# Editing a minibinder against ketohydroxyglutarate aldolase

The target is ketohydroxyglutarate aldolase from Leptolyngbyaceae.

Target sequence: MANLKVLVSVRDDYQERLPEVAQKLQTAGMQVDQWLVEIGVITGAIAAESISALSQIEGVADIELAEEYQLAPPESDLQ

Starting binder: SSEERAREILFRRGKDYFRRLLRERGKTGEERQRILQEVIDLMKEIFRQLGLENPEVEERYIQELKDIANQ

Here is the predicted structure of the unmutated complex.
């Protein structure tokens, strides 16, 4: 089961509270890689089934996939 | 591609940051140009750190920032 790379955009009114948002993202299962403080973006990885939970976190504006899930089932023939 | 998507996301956020700095600190043309160069340097550093460098795309992004600074 592979994690997806994600970019999480933080709301403007939470920019000075980025560590709090990042901690909540980690608690929800995100593996946080970098905090791009100036532009309010947190990068990392998360299991696909957990992505929707990130959108529920206070201070999260958007969640974008930076790298699409590419793993096929083992019996995928032509992909 | 995922790289192209990531660059677009990061630059959109970079433009928002730039506009915010201009509103807060960009009172004169000199201040606006200083802020412009600071954001250009920041975006290049972010792309370098994340392995997303692309000179042709970055040139387009820089031009967009210049256009915003002159509004």
């Amino acid at each position: 089961m592979a994690n997806l790379k994600v970019l999480v955009s933080v709301r403007d009114d939470y920019q000075e509270r980025l560590p709090e948002v990042a901690q909540k993202l980690q608690t929800a299962g995100m593996q946080v890689d970098q905090w791009l403080v100036e532009i309010g973006v947190i990068t990392g990885a998360i299991a696909a089934e957990s992505i929707s939970a990130l959108s529920q976190i206070e201070g999260v504006a958007d969640i974008e996939l930076a790298e699409e899930y590419q793993l096929a089932p083992p019996e995928s023939d032509l992909q | 591609s995922s790289e192209e998507r990531a660059r677009e996301i990061l630059f959109r956020r970079g433009k928002d940051y730039f506009r915010r700095l201009l509103r807060e600190r960009g009172k004169t043309g000199e201040e606006r140009q200083r802020i412009l160069q600071e954001v250009i340097d920041l975006m290049k550093e972010i792309f370098r750190q994340l392995g997303l460098e692309n000179p042709e795309v970055e040139e387009r992004y820089i031009q967009e920032l210049k256009d915003i600074a002159n509004q």

All structures here are computed rather than measured, so every effect on binding is a prediction too.

## Trial 1

Problem: Does A6L+L42A make this minibinder a better binder?

Solution: No, it is predicted to be a far worse one. Binder A6, in helix 1, only grazes target L7 and A66, while binder L42, in helix 2, rests against target E38. The variant cannot be placed reliably on the target. Crowding at position 6 or lost packing at 42 could be responsible.

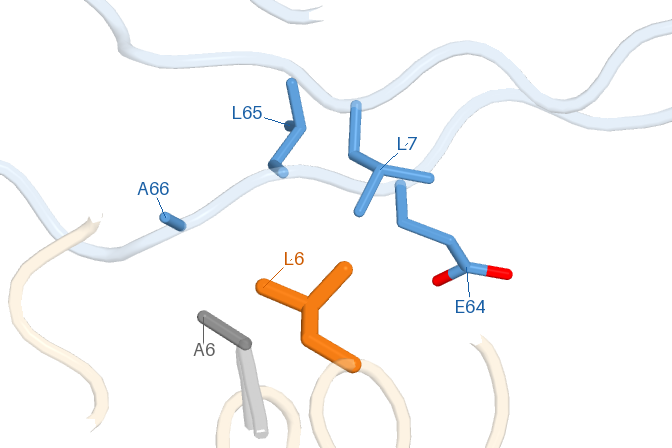
A6L near target L7 and A66, with the old side chain gray, the new one orange and target residues blue. Throughout, dashed lines are the polar contacts of just the one model drawn; the text counts only contacts that most of the models share.

## Trial 2

Problem: Before I order R5P+A6E+M43F+I46F, is it expected to hurt binding?

Solution: Yes, predicted binding suffers. R5P removes a salt bridge to target E64 and puts proline, a poor helix former, in helix 1. Binder E6 meets target A66, binder F43 loses methionine's faint contact with target I39, and binder F46 still lies against target L36 and I39. The proline is a plausible cause, though it is not tested alone.

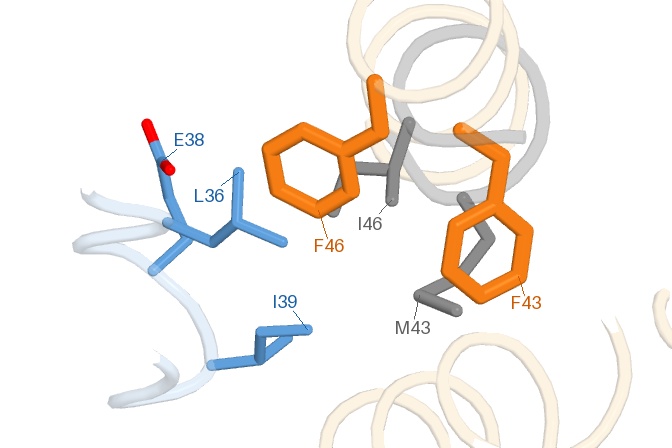
I46F and M43F beside target L36, E38 and I39.

## Trial 3

Problem: Would you kindly tell me whether S2M+R5H+Y17F+I46V is predicted to improve on the running best?

Solution: No, it is a large step backward, with no dependable bound arrangement. All four original residues touch the target: S2 at target E67, R5 at target E64, Y17 at target E38 and I39, and I46 at target L36 and I39. Histidine is mostly uncharged and valine is short, so charge pairing and packing may weaken together.

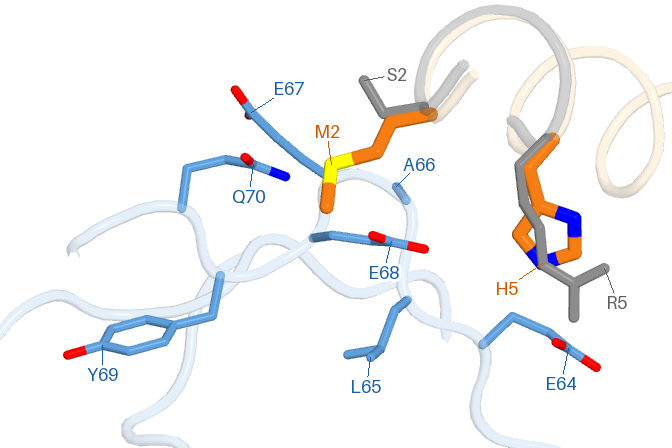
S2M and R5H, laid onto the earlier design's pose, along target E64 to Q70.

## Trial 4

Problem: How does S2G+A6E affect the binder's affinity for the target?

Solution: Predicted affinity increases, and this becomes the running best, with both edits carried forward. Where alanine hardly reached the target, binder E6 forms a salt bridge with target K5 and lies against target L7 and A66. Glutamate seems to suit this spot, offering a carbon stem to the nonpolar residues and a negative tip to the lysine.

Binder G2 only brushes target A66 and E67, giving up serine's closer contact with the latter, and binder R5 gains a hydrogen bond to the backbone of target L65. The new salt bridge is an appealing explanation, but the gain belongs to the pair of edits.

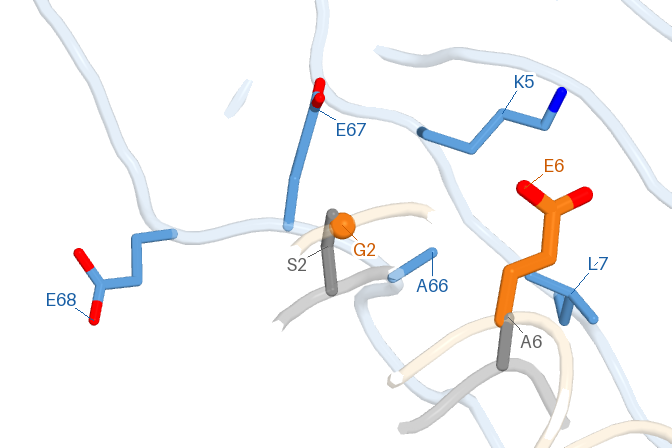
A6E and S2G with target K5, L7, A66 and E67.

## Trial 5

Problem: Does E6K+R12G make the running best a better binder?

Solution: No, a much worse one is predicted. Binder K6 still touches target L7 and A66, but brings a like charge near target K5 in place of the salt bridge. R12G removes the bridge to target E64. Binder R5 and R20 also lose their bonds to target L65 and D12, although binder R13 gains one to the backbone of target G40. Lost charge pairing probably contributes.

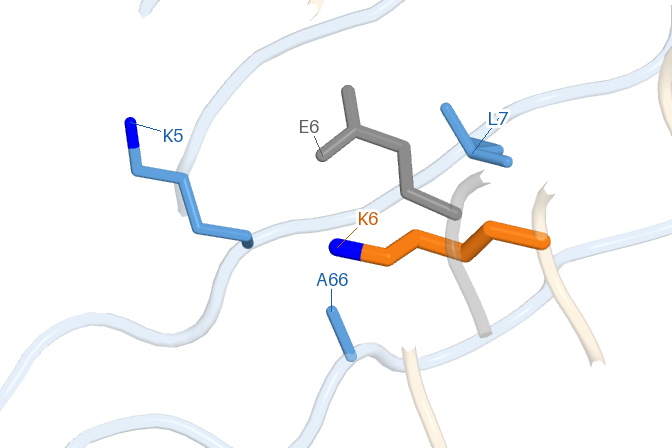
E6K next to target K5, L7 and A66.

## Trial 6

Problem: Before E6K+R13I goes on the order sheet, does it hurt binding?

Solution: Yes, modelled binding suffers badly, and no trustworthy complex emerges. E6K again removes the partner of target K5. Binder R13 had lain across target S9, I39 and V41 while hydrogen bonding to the backbone of target V10 and I39. Isoleucine has neither that reach nor a polar tip, which may compound the damage.

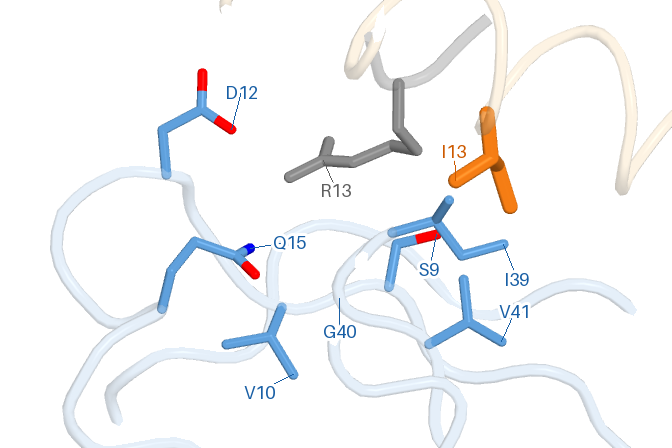
R13I among target S9, V10, I39 and V41.

## Trial 7

Problem: Could you let me know whether I9V+I46V is predicted to be an improvement?

Solution: No, it is a step backward. Each edit trims one carbon from a nonpolar side chain. Binder V9 keeps target E64 but loses target L7, and binder V46 keeps target L36 but loses target I39. The hydrogen bond from binder R5 to target L65 also goes. Valine appears too short to cover this hydrophobic surface, at one position or both.

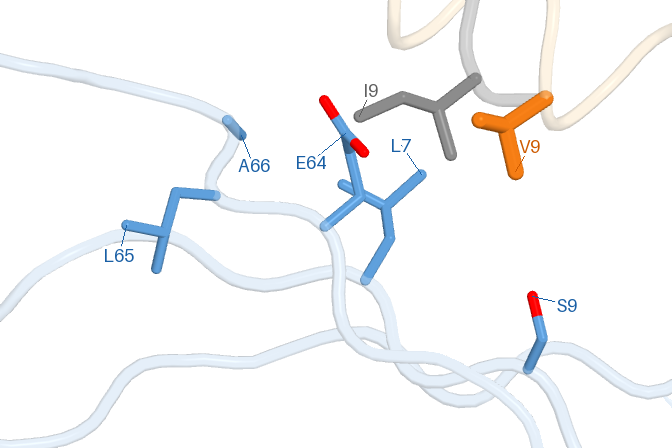
I9V with target L7, S9 and E64.

## Trial 8

Problem: What effect does G2P+R13A+Y17L+R60E have on affinity?

Solution: Computed affinity decreases. Of arginine's contacts, binder A13 retains only the packing against target I39, and binder L17 merely skims target E38 and I39, where tyrosine sat closely. Binder P2 makes only glancing contact, and position 60 has no lasting contact either way. Elsewhere, binder R20 settles against target D12 while binder E6 slips off target A66. The smaller side chains at 13 and 17 are the likeliest cause.

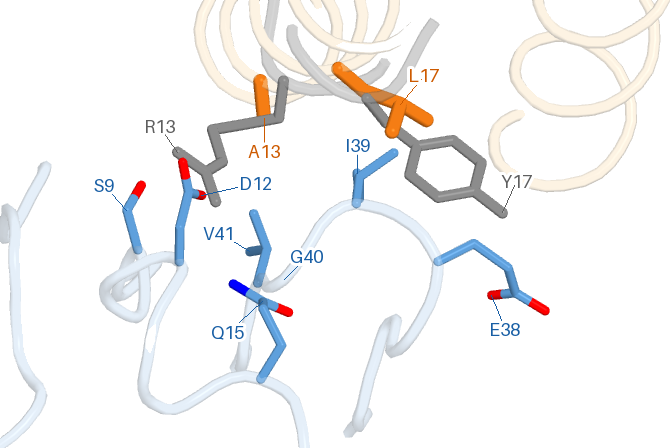
R13A and Y17L facing target S9, E38, I39 and V41.

## Trial 9

Problem: Does R13Q+Y17R give a better binder?

Solution: No, the prediction is far worse, and the binder sits differently. Both positions leave the patch around target I39: binder Q13 now touches target Y69, and binder R17 pairs with target E64. A new salt bridge seems to be little compensation when the original arrangement is lost.

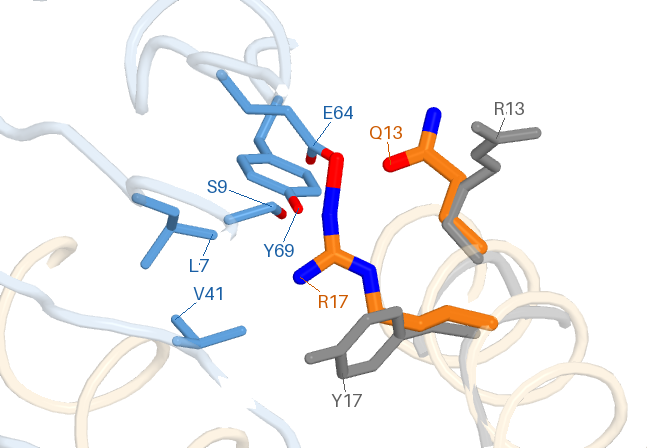
R13Q and Y17R near target E64 and Y69, with the old binder laid onto the variant's pose.

## Trial 10

Problem: Before I order G2A+E6V+L21R+E53P, should I expect it to hurt binding?

Solution: Yes, binding is expected to suffer greatly. Binder V6 cannot form the salt bridge with target K5 and lies against target E64 instead, while binder R5 loses its bond to target L65. Binder A2 grazes target L65 and E68, and binder E3 picks up target Y69. Positions 21 and 53 make no lasting contact before or after, so any harm there is presumably indirect, perhaps through the fold.

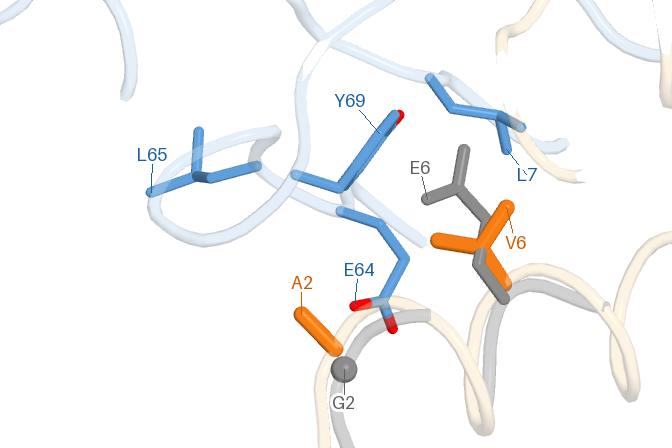
E6V and G2A near target L7, E64 and L65, with the old binder laid onto the variant's pose.

## Trial 11

Problem: Would you kindly say whether L10P+R13Y+R20K+M43L is predicted to beat the running best?

Solution: No, it is a long step backward, and the binder docks in another way. Binder position 10 moves from target L7 to target E68 and Y69. Binder Y13 touches target S9 and D62 without arginine's backbone hydrogen bonds. Binder K20 preserves the bridge to target D12, while M43L loses a faint contact with target I39. A mid-helix proline and a bulky ring at 13 could each upset the fit.

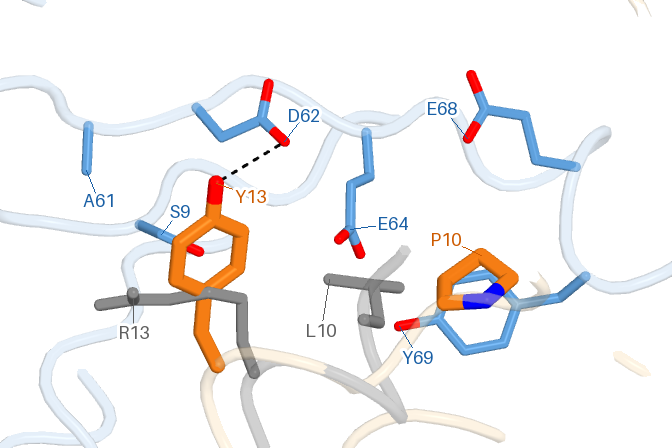
R13Y and L10P near target S9, D62, E68 and Y69, with the old binder laid onto the variant's pose.

## Trial 12

Problem: How would you evaluate the effect of I9K+R13S on affinity?

Solution: Predicted affinity decreases sharply, and the binder finds no convincing placement. Binder I9 had covered target L7 and E64. Lysine might in principle pair with that glutamate, but it would also bring charge against the leucine. Serine at 13 is probably too short to span target S9, I39 and V41.

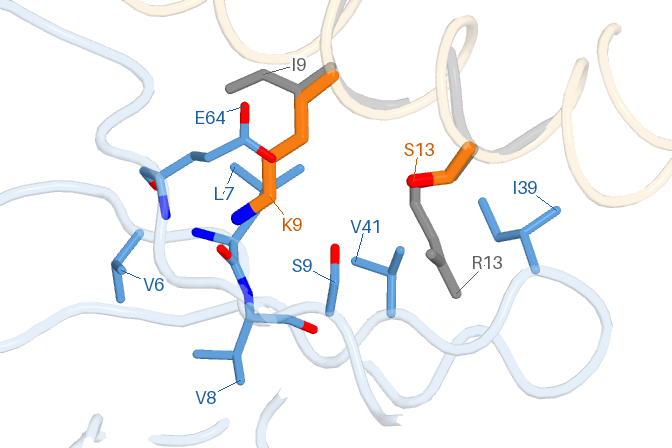
R13S and I9K, laid onto the earlier design's pose, with target L7, S9, I39, V41 and E64.

## Trial 13

Problem: Does G14F+Y17L+R23K+I62K make this a better binder?

Solution: No, it is modelled as a worse one. Binder F14 rests on target I39, which glycine hardly touched, but binder I46 loses that same residue, and binder L17 again only skims target E38 and I39. Positions 23 and 62 have no steady contact. Leucine loosens the packing at 17 in both variants that contain it, suggesting that tyrosine fits better.

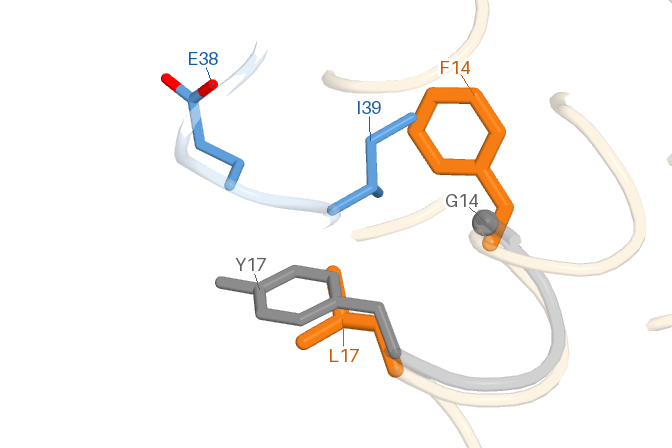
Y17L and G14F against target E38 and I39.

## Trial 14

Problem: Before I put G2W+I9H+G14M+Y17E on the order sheet, does it hurt binding?

Solution: Yes, predicted binding suffers severely, and the binder's position is too uncertain to read new contacts. I9H puts a polar ring where isoleucine met target L7, and Y17E would set a negative charge beside target E38. Either could be costly, as could the bulk replacing the two lightly touching glycines.

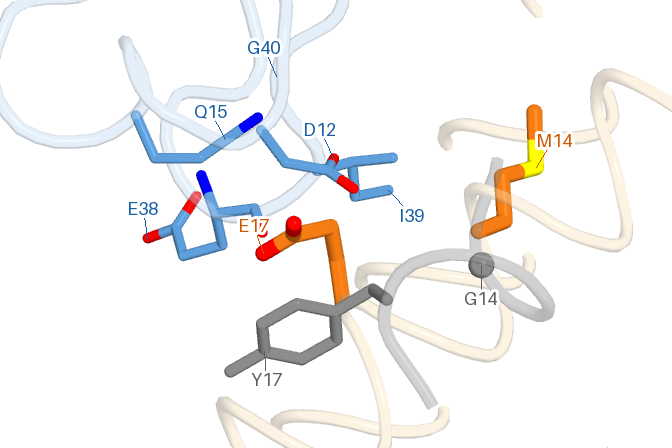
Y17E and G14M with target D12, E38 and I39.

## Trial 15

Problem: May I ask whether G2A+E6I is predicted to improve on the running best?

Solution: No, it is a step backward. Binder I6 touches target E64 and A66 but gives up target K5 and L7, and binder A2 just brushes target L65. Binder R5 and R20 lose their bonds to target L65 and D12, while binder R13 trades contact with target V41 for a hydrogen bond to the backbone of target G40. As in trial 10, a nonpolar residue seems a poor substitute for binder E6, though both variants also carry G2A.

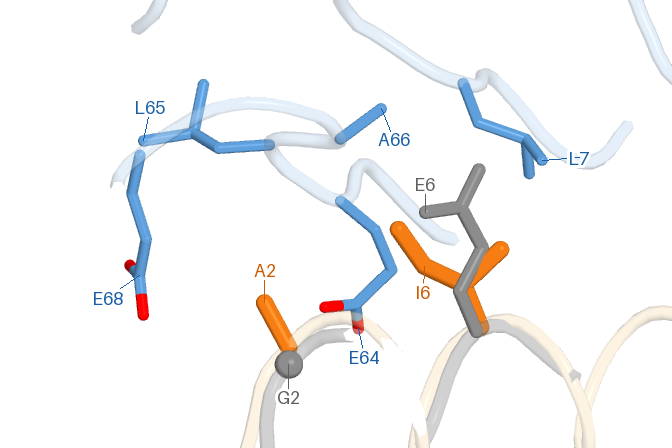
E6I and G2A near target E64, L65 and A66, with the old binder laid onto the variant's pose.

## Trial 16

Problem: What does R13K+G14I+F18L+E45R do to affinity for the target?

Solution: Computed affinity increases, and all four edits join the running best. Binder K13 still lies across target I39 and V41, and it hydrogen bonds to target S9 in place of arginine's backbone bonds, so those appear dispensable here. Binder I14 turns glycine's faint contact with target I39 into close packing.

E45R replaces an acid that had no steady contact with an arginine that forms a salt bridge to target E38. Binder L18, like the phenylalanine before it, stays off the interface, and the backbone of binder S1 gains a hydrogen bond to target E68. Added packing and charge pairing plausibly both help, but no edit is isolated.

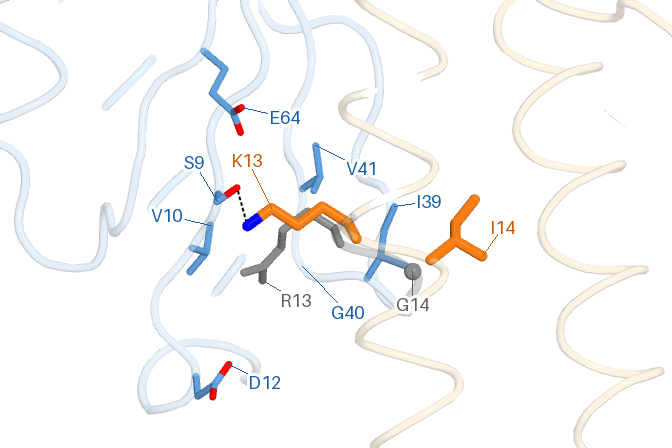
R13K and G14I among target S9, I39 and V41.

## What this target wants from a binder

The best design overall is S2G+A6E+R13K+G14I+F18L+E45R, combining trials 4 and 16. It is predicted to be far better than the start, and its interface is modelled with confidence.

Final binder: SGEEREREILFRKIKDYLRRLLRERGKTGEERQRILQEVIDLMKRIFRQLGLENPEVEERYIQELKDIANQ

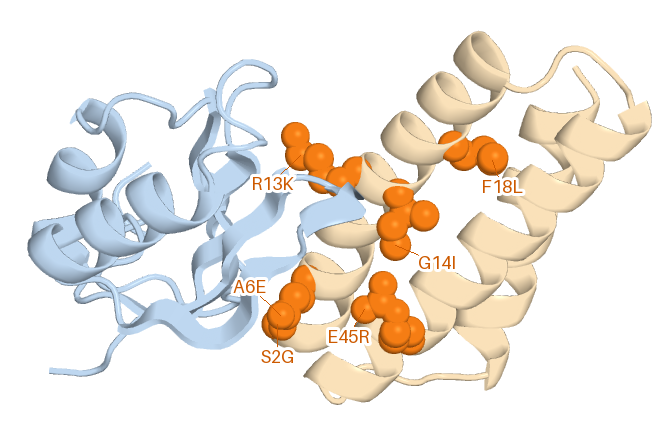
The whole final complex, with the target pale blue, the binder pale orange and side chains that differ from the start as orange spheres.

The predictions favor a well-covered hydrophobic centre, supplied mostly by helix 1. Binder I9 and L10 cover target L7 on a strand, while binder I14 and Y17 meet target I39 on a helix. From helix 2, binder L42, I46 and L50 rest against target E38, L36 and Q34, respectively. Binder position 13 does best with lysine or arginine, whose long stem lies on target I39 and V41 while the tip donates hydrogen bonds.

Around that centre, they favor complementary charges: binder E6 for target K5, binder R12 for target E64 and binder R45 for target E38. Binder R5 adds a hydrogen bond to the backbone of target L65.

The predictions disfavor designs that put lysine or a branched nonpolar residue at 6, shorten I9 and I46, make position 9 polar, replace Y17, or place proline at 5 or 10. Because every trial combines edits, these preferences are inferences from groups of changes.